Designing an antibody Fv against a cyanobacterial DUF2996 protein

The target is a DUF2996 domain-containing protein from Cyanobacteriota, or possibly one domain of it. The site is a patch of strands and neighboring loops. All structures and binding effects described here are computed, and none is measured.

Target sequence: MSETPETAAKRPVKEKAPALEDLPFAEFVGQHFVPKLGTALQEAGATDAVVELQDLAVQGRWGSYRFAVYFAKPELNAQKAFACGPRDRTLGTLEPFLIDERKITLDLLVFGVVQRLNAQKWLTIN

Starting Fv: VH: QVQLQESGPGLVKPSQTLSLSCTVSGGSITTSGSQWSWIRQYPGKGLEWIGYILGDGVTNYNPSLKSRITISQHTSENQFSLKLNSVTVADTAVYYCARAYSPYYFSSAFDIWGQGTMVTVSS VL: QSVLTQPPSASGSPGQSVTISCTGTSSDPGFELEFSWYQHHPGKAPKLIISEDSKRASGVPDRFSGSKSGNTASLTVSGLQAEDEAEYYCSSLVNILTPVFGGGTKLTVL

Backbone model:
Amino acid sequence: MSETPETAAKRPVKEKAPALEDLPFAEFVGQHFVPKLGTALQEAGATDAVVELQDLAVQGRWGSYRFAVYFAKPELNAQKAFACGPRDRTLGTLEPFLIDERKITLDLLVFGVVQRLNAQKWLTIN
Amino acid sequence: QVQLQESGPGLVKPSQTLSLSCTVSGGSITTSGSQWSWIRQYPGKGLEWIGYILGDGVTNYNPSLKSRITISQHTSENQFSLKLNSVTVADTAVYYCARAYSPYYFSSAFDIWGQGTMVTVSS
Amino acid sequence: QSVLTQPPSASGSPGQSVTISCTGTSSDPGFELEFSWYQHHPGKAPKLIISEDSKRASGVPDRFSGSKSGNTASLTVSGLQAEDEAEYYCSSLVNILTPVFGGGTKLTVL
Repeated sequence: MSETPETAAKRPVKEKAPALEDLPFAEFVGQHFVPKLGTALQEAGATDAVVELQDLAVQGRWGSYRFAVYFAKPELNAQKAFACGPRDRTLGTLEPFLIDERKITLDLLVFGVVQRLNAQKWLTIN
Repeated sequence: QVQLQESGPGLVKPSQTLSLSCTVSGGSITTSGSQWSWIRQYPGKGLEWIGYILGDGVTNYNPSLKSRITISQHTSENQFSLKLNSVTVADTAVYYCARAYSPYYFSSAFDIWGQGTMVTVSS
Repeated sequence: QSVLTQPPSASGSPGQSVTISCTGTSSDPGFELEFSWYQHHPGKAPKLIISEDSKRASGVPDRFSGSKSGNTASLTVSGLQAEDEAEYYCSSLVNILTPVFGGGTKLTVL
């Protein structure tokens, strides 16, 4: 996203490119969050990780494990919840996810998921 | 069109495990966006939410009961179940199963309820 | 105790209007409560009448209406009929995750 023609420059300070977080929810999640999370998981040792958006949940699986990030609304700043566990069993209990954060960014979302999975020791590399 | 029916014993002895099932008809327990809850009403008191299981198998439990609750999904029978361990007289209540539906996953709007089953905890 | 506070009782005469309040407390100042309302006649299952603060459930007469101001929800029953005599419960979510019910209001039609 860039801009702008020289002839239309009447608003000098408001011509900055929009942040990724300003994209519509489905576009941000599908084009940026899901792919970046997939890459981050693969770099952390989940080399067969698959991540996808289904409805308002970002779901991932690899090996014998899975997780989900649930969004309360189709908005990045909506309240969110997280669950993870073995792929062939009921996921663990839902826990609040990033609910104390005033501003949600792509990096925070990705880091938050990876940190939760590391805390559960699901991403331990041999 | 979706209907819920609770089943299980009406009498349970103290310290035993209360086990209830909810049979779902007219719809699938795995429907996306569905929440399948257990809710109870102690005599002379209001409603208390016990826990839910989502269509994808994720659970959430009332913190005050969490250590004693297991809610499970039995997809081949289109049922979900409640086990409540170590019951006491305080667990005597009418137990309902109920559905909430939301594309947002976070809802307190239970639009379909079973008829309820009375469970008495007594020696 | 419930995080949702309702008056224990309310009353009105046939044809009048009654409003039942439900006030919530949230420990997260950024979390906005969203309310549902239930009608519960003795011996029957509770019935959802209002969701999303003001959305009437299917089959519920339009004399039932819901509203919210801040973290206080209101259920108004207009044109009271004898069949409206019941217990009414509000419900919401605590910390995004946990459904909770108010203590209930017994509505008497005089």

Numbering is sequential along each chain, rather than following an antibody scheme. At the start, heavy-chain CDR-H2 lies against target Y70, A83, L91 and L94, while CDR-H3 covers target L56, A57, Y70, A81 and the loop from A72 to P74. Heavy-chain S32 hydrogen bonds to target D55, and the light chain meets target Q79, K80 and L94 to P96. Each mutant is compared with the parent sequence, the best design up to that point.

Mutant 1. Heavy-chain D56E, in CDR-H2, leaves predicted binding essentially unchanged. The longer glutamate keeps the aspartate's hydrogen bond to target Y70, although a backbone hydrogen bond to target R66 is lost. Preserving the charge and the Y70 bond may be enough here. The parent sequence stays.

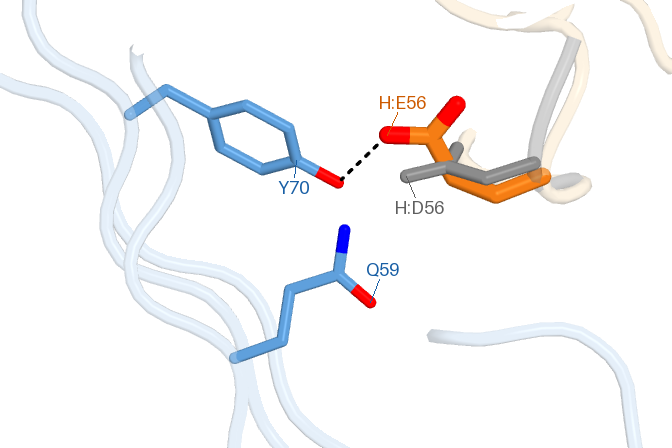
Heavy-chain D56E near target Q59 and Y70, with the old side chain gray, the new one orange and target residues blue. Here and below, any dashes link polar atoms that lie close in one sampled model; the description keeps to bonds found in a majority of the models.

Mutant 2. With heavy-chain V58A, also in CDR-H2, predicted binding is greatly improved. Valine rests against target Y70, A83, L91 and L94, and alanine keeps only L94. Its heavy-chain neighbors gain, however: L54 reaches target L94, D56 presses against target Y70, and T59 forms a new backbone-to-backbone hydrogen bond with target G92. The branched valine probably holds the loop away from the surface, whereas a methyl group lets it settle. V58A enters the parent sequence.

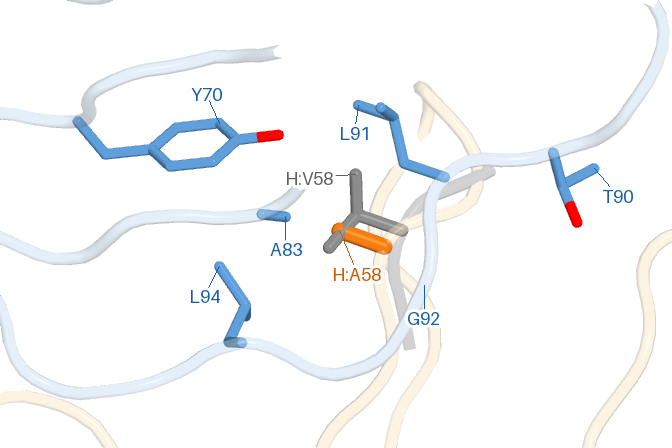
Heavy-chain V58A among target Y70, A83, L91, G92 and L94.

Mutant 3. Heavy-chain F106E, in CDR-H3, makes little difference to predicted binding. The ring's packing against target Y70, A81 and L94 gives way to contact with target K73 and a backbone-to-backbone hydrogen bond with target A72. Heavy-chain T59 also gains a hydrogen bond to target T93, and light-chain contacts rearrange. The new interactions may offset the lost hydrophobic packing. The mutation is not kept.

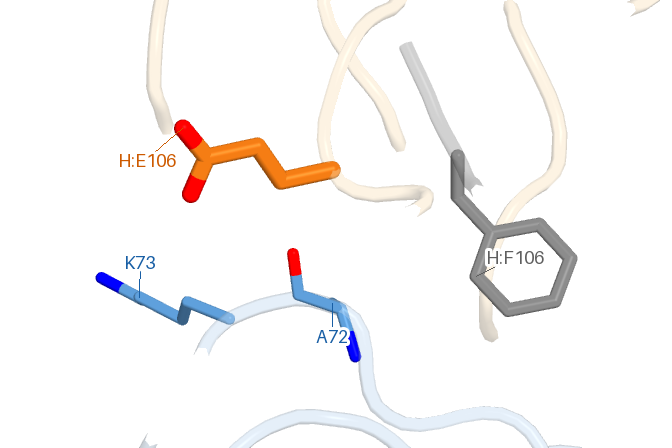
Heavy-chain F106E beside target A72 and K73, with the old binder superimposed on the new pose.

Mutant 4. Predicted binding is about unchanged by heavy-chain G55S. Neither residue makes lasting contact with the target from this CDR-H2 position, and the loss of packing between heavy-chain Y105 and target L56 has no evident cost. Glycine is retained.

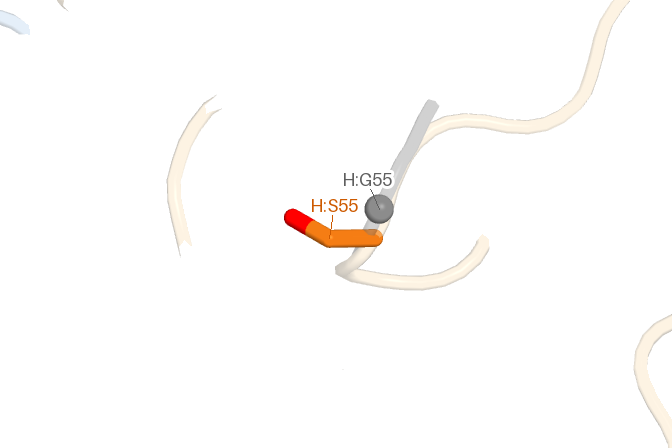
Heavy-chain G55S, with no target residue near enough to draw.

Mutant 5. Heavy-chain Y104H, in CDR-H3, is computed to be roughly neutral. Tyrosine lies across target L56, A72, K73 and P74. The smaller histidine stays against L56 and hydrogen bonds to the A72 backbone, which plausibly compensates for covering less surface. The parent sequence keeps tyrosine.

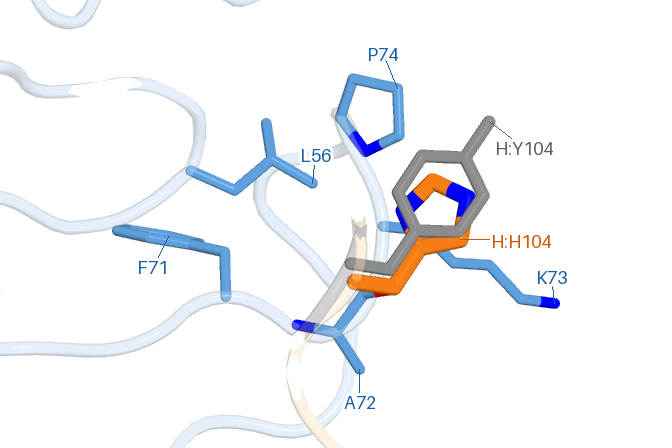
Heavy-chain Y104H beside target L56 and F71 to P74.

Mutant 6. Heavy-chain G33Y+T59S is computed to be favorable. In CDR-H1, where glycine has no stable contact, tyrosine lies against target D55 and L56 and hydrogen bonds to the L56 backbone. In CDR-H2, serine preserves threonine's backbone pairing with target G92 and L94. The new contacts suggest a contribution from position 33, but neither mutation is tested alone. Both are carried forward.

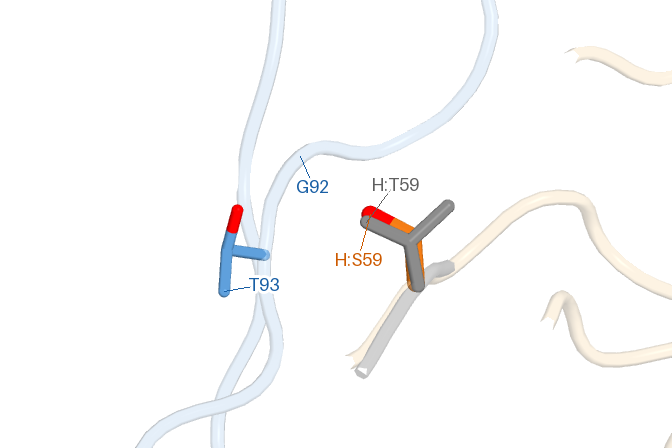
Heavy-chain T59S beside target G92 and T93.

Mutant 7. Heavy-chain D56E, made on the current parent sequence, reduces predicted binding. Aspartate hydrogen bonds to target Y70 and lies against it. Glutamate now does neither and brings its negative charge close to target D55, while heavy-chain A58 picks up contact with Y70. The lost bond and charge repulsion likely explain the difference from mutant 1, showing how a conservative swap can depend on its background. Aspartate stays.

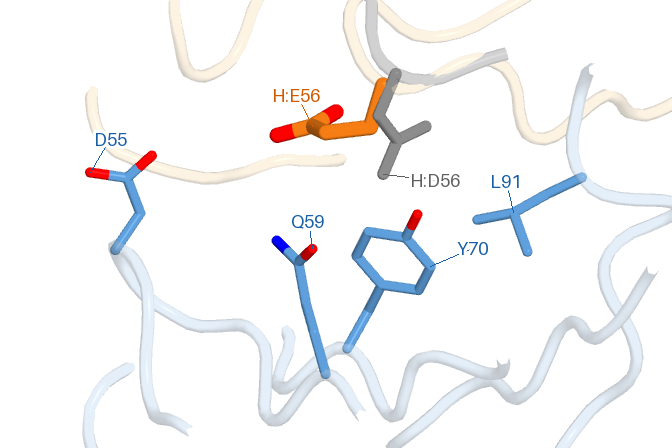
Heavy-chain D56E with target D55, Q59, Y70 and L91.

Mutant 8. Heavy-chain A58H is computed to be strongly unfavorable. Alanine sits against target L91 and L94 in this parent sequence. Histidine gives up L91, keeps L94, reaches target A83 and hydrogen bonds to target Y70, while heavy-chain D56 regains its backbone bond to target R66. The A83 and R66 contacts recall the starting design with valine, suggesting that bulk again keeps the loop from settling, at a cost the new hydrogen bonds cannot repay. Alanine is retained.

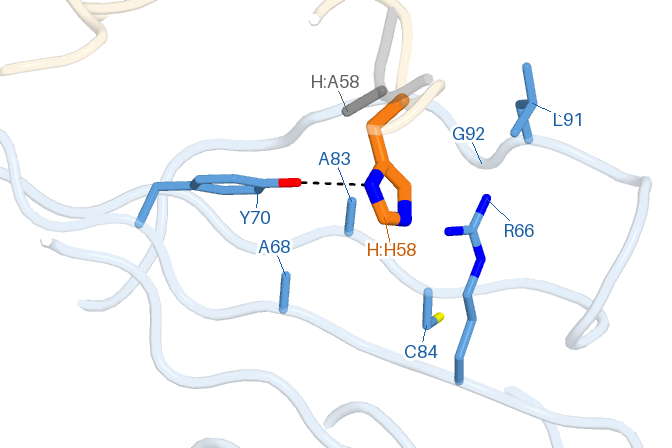
Heavy-chain A58H amid target R66, A68, Y70, A83, L91 and G92.

Mutant 9. For heavy-chain D56E+G57D, predicted binding is greatly reduced. Residue 56 exchanges its hydrogen bond and packing with target Y70 for a backbone hydrogen bond to target R66. Glycine 57 only grazes target T90 and L91, whereas the new aspartate lies against Y70 and pairs its backbone with that of L91. Heavy-chain L54 loses target L94. Adjacent carboxylates may unsettle the loop on this largely nonpolar surface, but G57D is not tested alone, and D56E is already unfavorable in this background. Neither is kept.

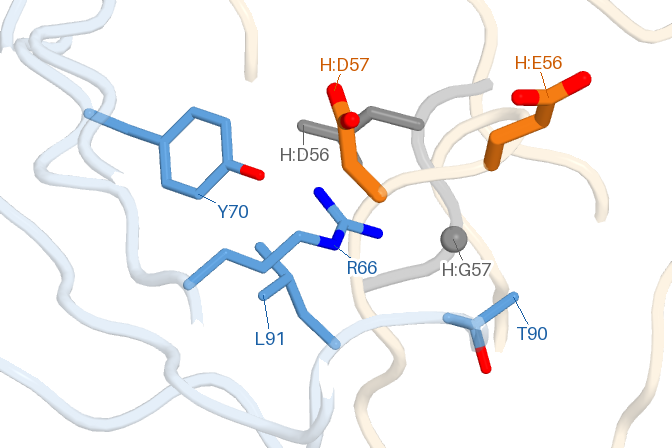
Heavy-chain D56E+G57D near target R66, Y70, T90 and L91.

Mutant 10. Heavy-chain Y105K, in CDR-H3, is computed to be unfavorable. Tyrosine covers target L56, A57 and Y70. Lysine keeps Y70 and touches target D55 but leaves L56 and A57, and light-chain I96 loses target A72. A broad ring probably suits this hydrophobic patch better than a flexible charged chain, even with an acidic residue nearby. Tyrosine stays.

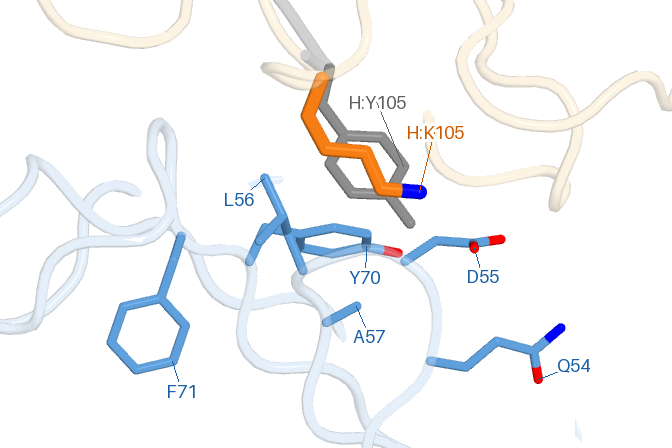
Heavy-chain Y105K beside target Q54 to A57, Y70 and F71.

Mutant 11. Predicted binding is improved by light-chain P99L, in CDR-L3. Neither proline nor leucine makes sustained contact with the target. Elsewhere, heavy-chain D56 gains target L91 and heavy-chain F106 gains target A72, while heavy-chain Y104 loses target K73. The effect may come through loop shape or the fit between the antibody chains, but the contacts do not establish a cause. P99L joins the parent sequence.

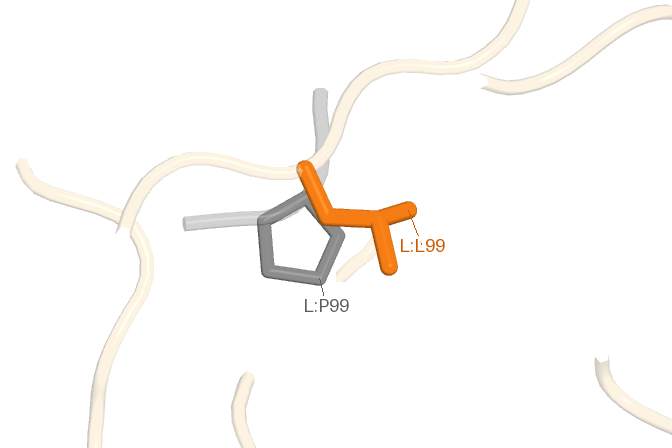
Light-chain P99L, with no target residue near enough to draw.

Mutant 12. Heavy-chain Y33N+S59T leaves predicted binding nearly unchanged. Asparagine stays against target D55 but lacks tyrosine's hydrogen bond to the target L56 backbone. Threonine keeps the backbone pairing with target G92 and L94 and adds a hydrogen bond to target T93. The changes may cancel, or both may matter little. The parent sequence stands.

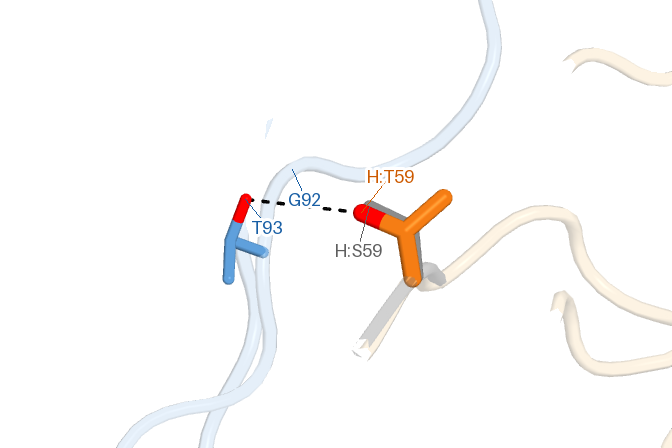
Heavy-chain S59T beside target G92 and T93.

Mutant 13. Heavy-chain G57Y is computed to be about neutral. Glycine skims target T90 to G92, while tyrosine rests on target R89 and T90. Heavy-chain D56 loses target L91, and heavy-chain framework residue Q73 loses target T90. A ring evidently fits here, but seems only to trade old contacts for new. It is not adopted.

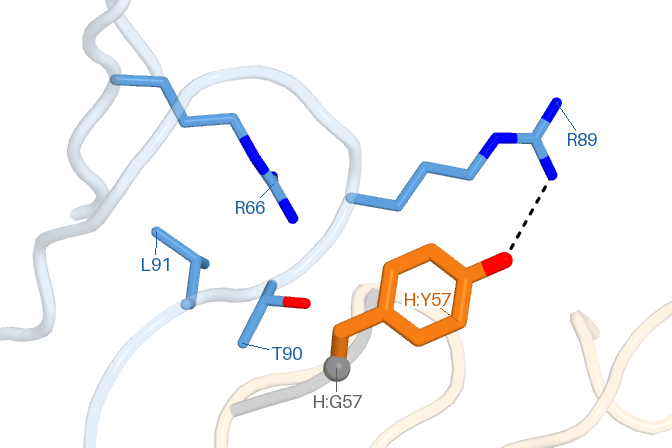
Heavy-chain G57Y with target R66, R89, T90 and L91.

Mutant 14. With heavy-chain Y33L+S59R, predicted binding is essentially unchanged. Leucine keeps the contact with target D55 and drops the hydrogen bond to target L56. Arginine preserves the backbone pairing with target G92 and L94 and adds a hydrogen bond to the target L91 backbone. Together with mutant 12, this suggests that D55 packing and backbone pairing matter more than the exact side chains. Neither mutation is kept.

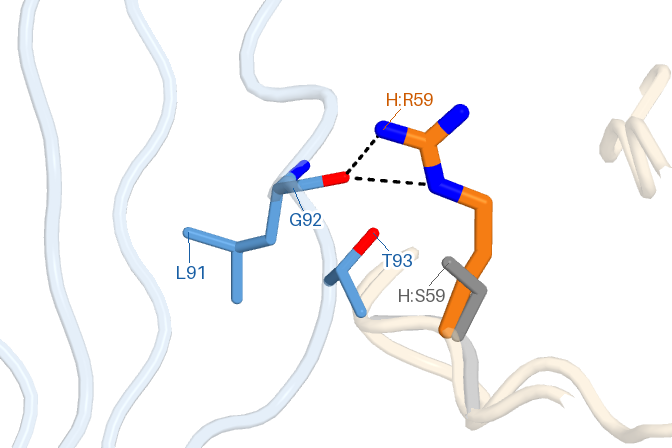
Heavy-chain S59R beside target L91, G92 and T93.

The best design overall is mutant 11, which carries heavy-chain G33Y+V58A+T59S and light-chain P99L. Its predicted binding is greatly improved over the start, and its interface is modelled with confidence.

Final Fv: VH: QVQLQESGPGLVKPSQTLSLSCTVSGGSITTSYSQWSWIRQYPGKGLEWIGYILGDGASNYNPSLKSRITISQHTSENQFSLKLNSVTVADTAVYYCARAYSPYYFSSAFDIWGQGTMVTVSS VL: QSVLTQPPSASGSPGQSVTISCTGTSSDPGFELEFSWYQHHPGKAPKLIISEDSKRASGVPDRFSGSKSGNTASLTVSGLQAEDEAEYYCSSLVNILTLVFGGGTKLTVL

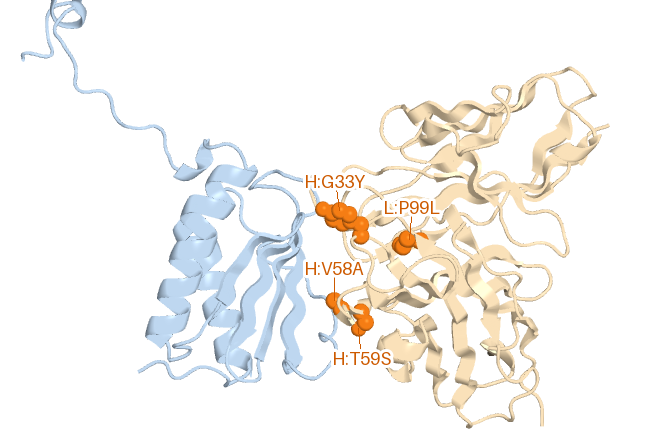
The final complex, with the target pale blue, the binder pale orange and side chains that differ from the start shown as orange spheres.

The predictions favor a CDR-H2 that sits close against target Y70, L91 and L94. That calls for a small side chain at heavy-chain 58, with alanine well ahead of valine and histidine, and an aspartate at heavy-chain 56 that hydrogen bonds to target Y70. Heavy-chain 59 pairs with target G92 and L94 through its backbone, and accepts serine, threonine or arginine in the combinations tried. At heavy-chain 33, a side chain reaching target D55 appears useful, and tyrosine, asparagine and leucine all provide one.

In CDR-H3, the predictions favor tyrosine at heavy-chain 105 over target L56, A57 and Y70, while heavy-chain 104 tolerates histidine and 106 tolerates glutamate. Light-chain F31, I96 and L97 cover target Q79, K80 and L94 to P96, though they are not varied, and leucine is preferred to proline at light-chain 99 without touching the target. The computed results argue against bulk at heavy-chain 58, lysine at heavy-chain 105, and glutamate at heavy-chain 56 in the later designs, especially alongside aspartate at 57.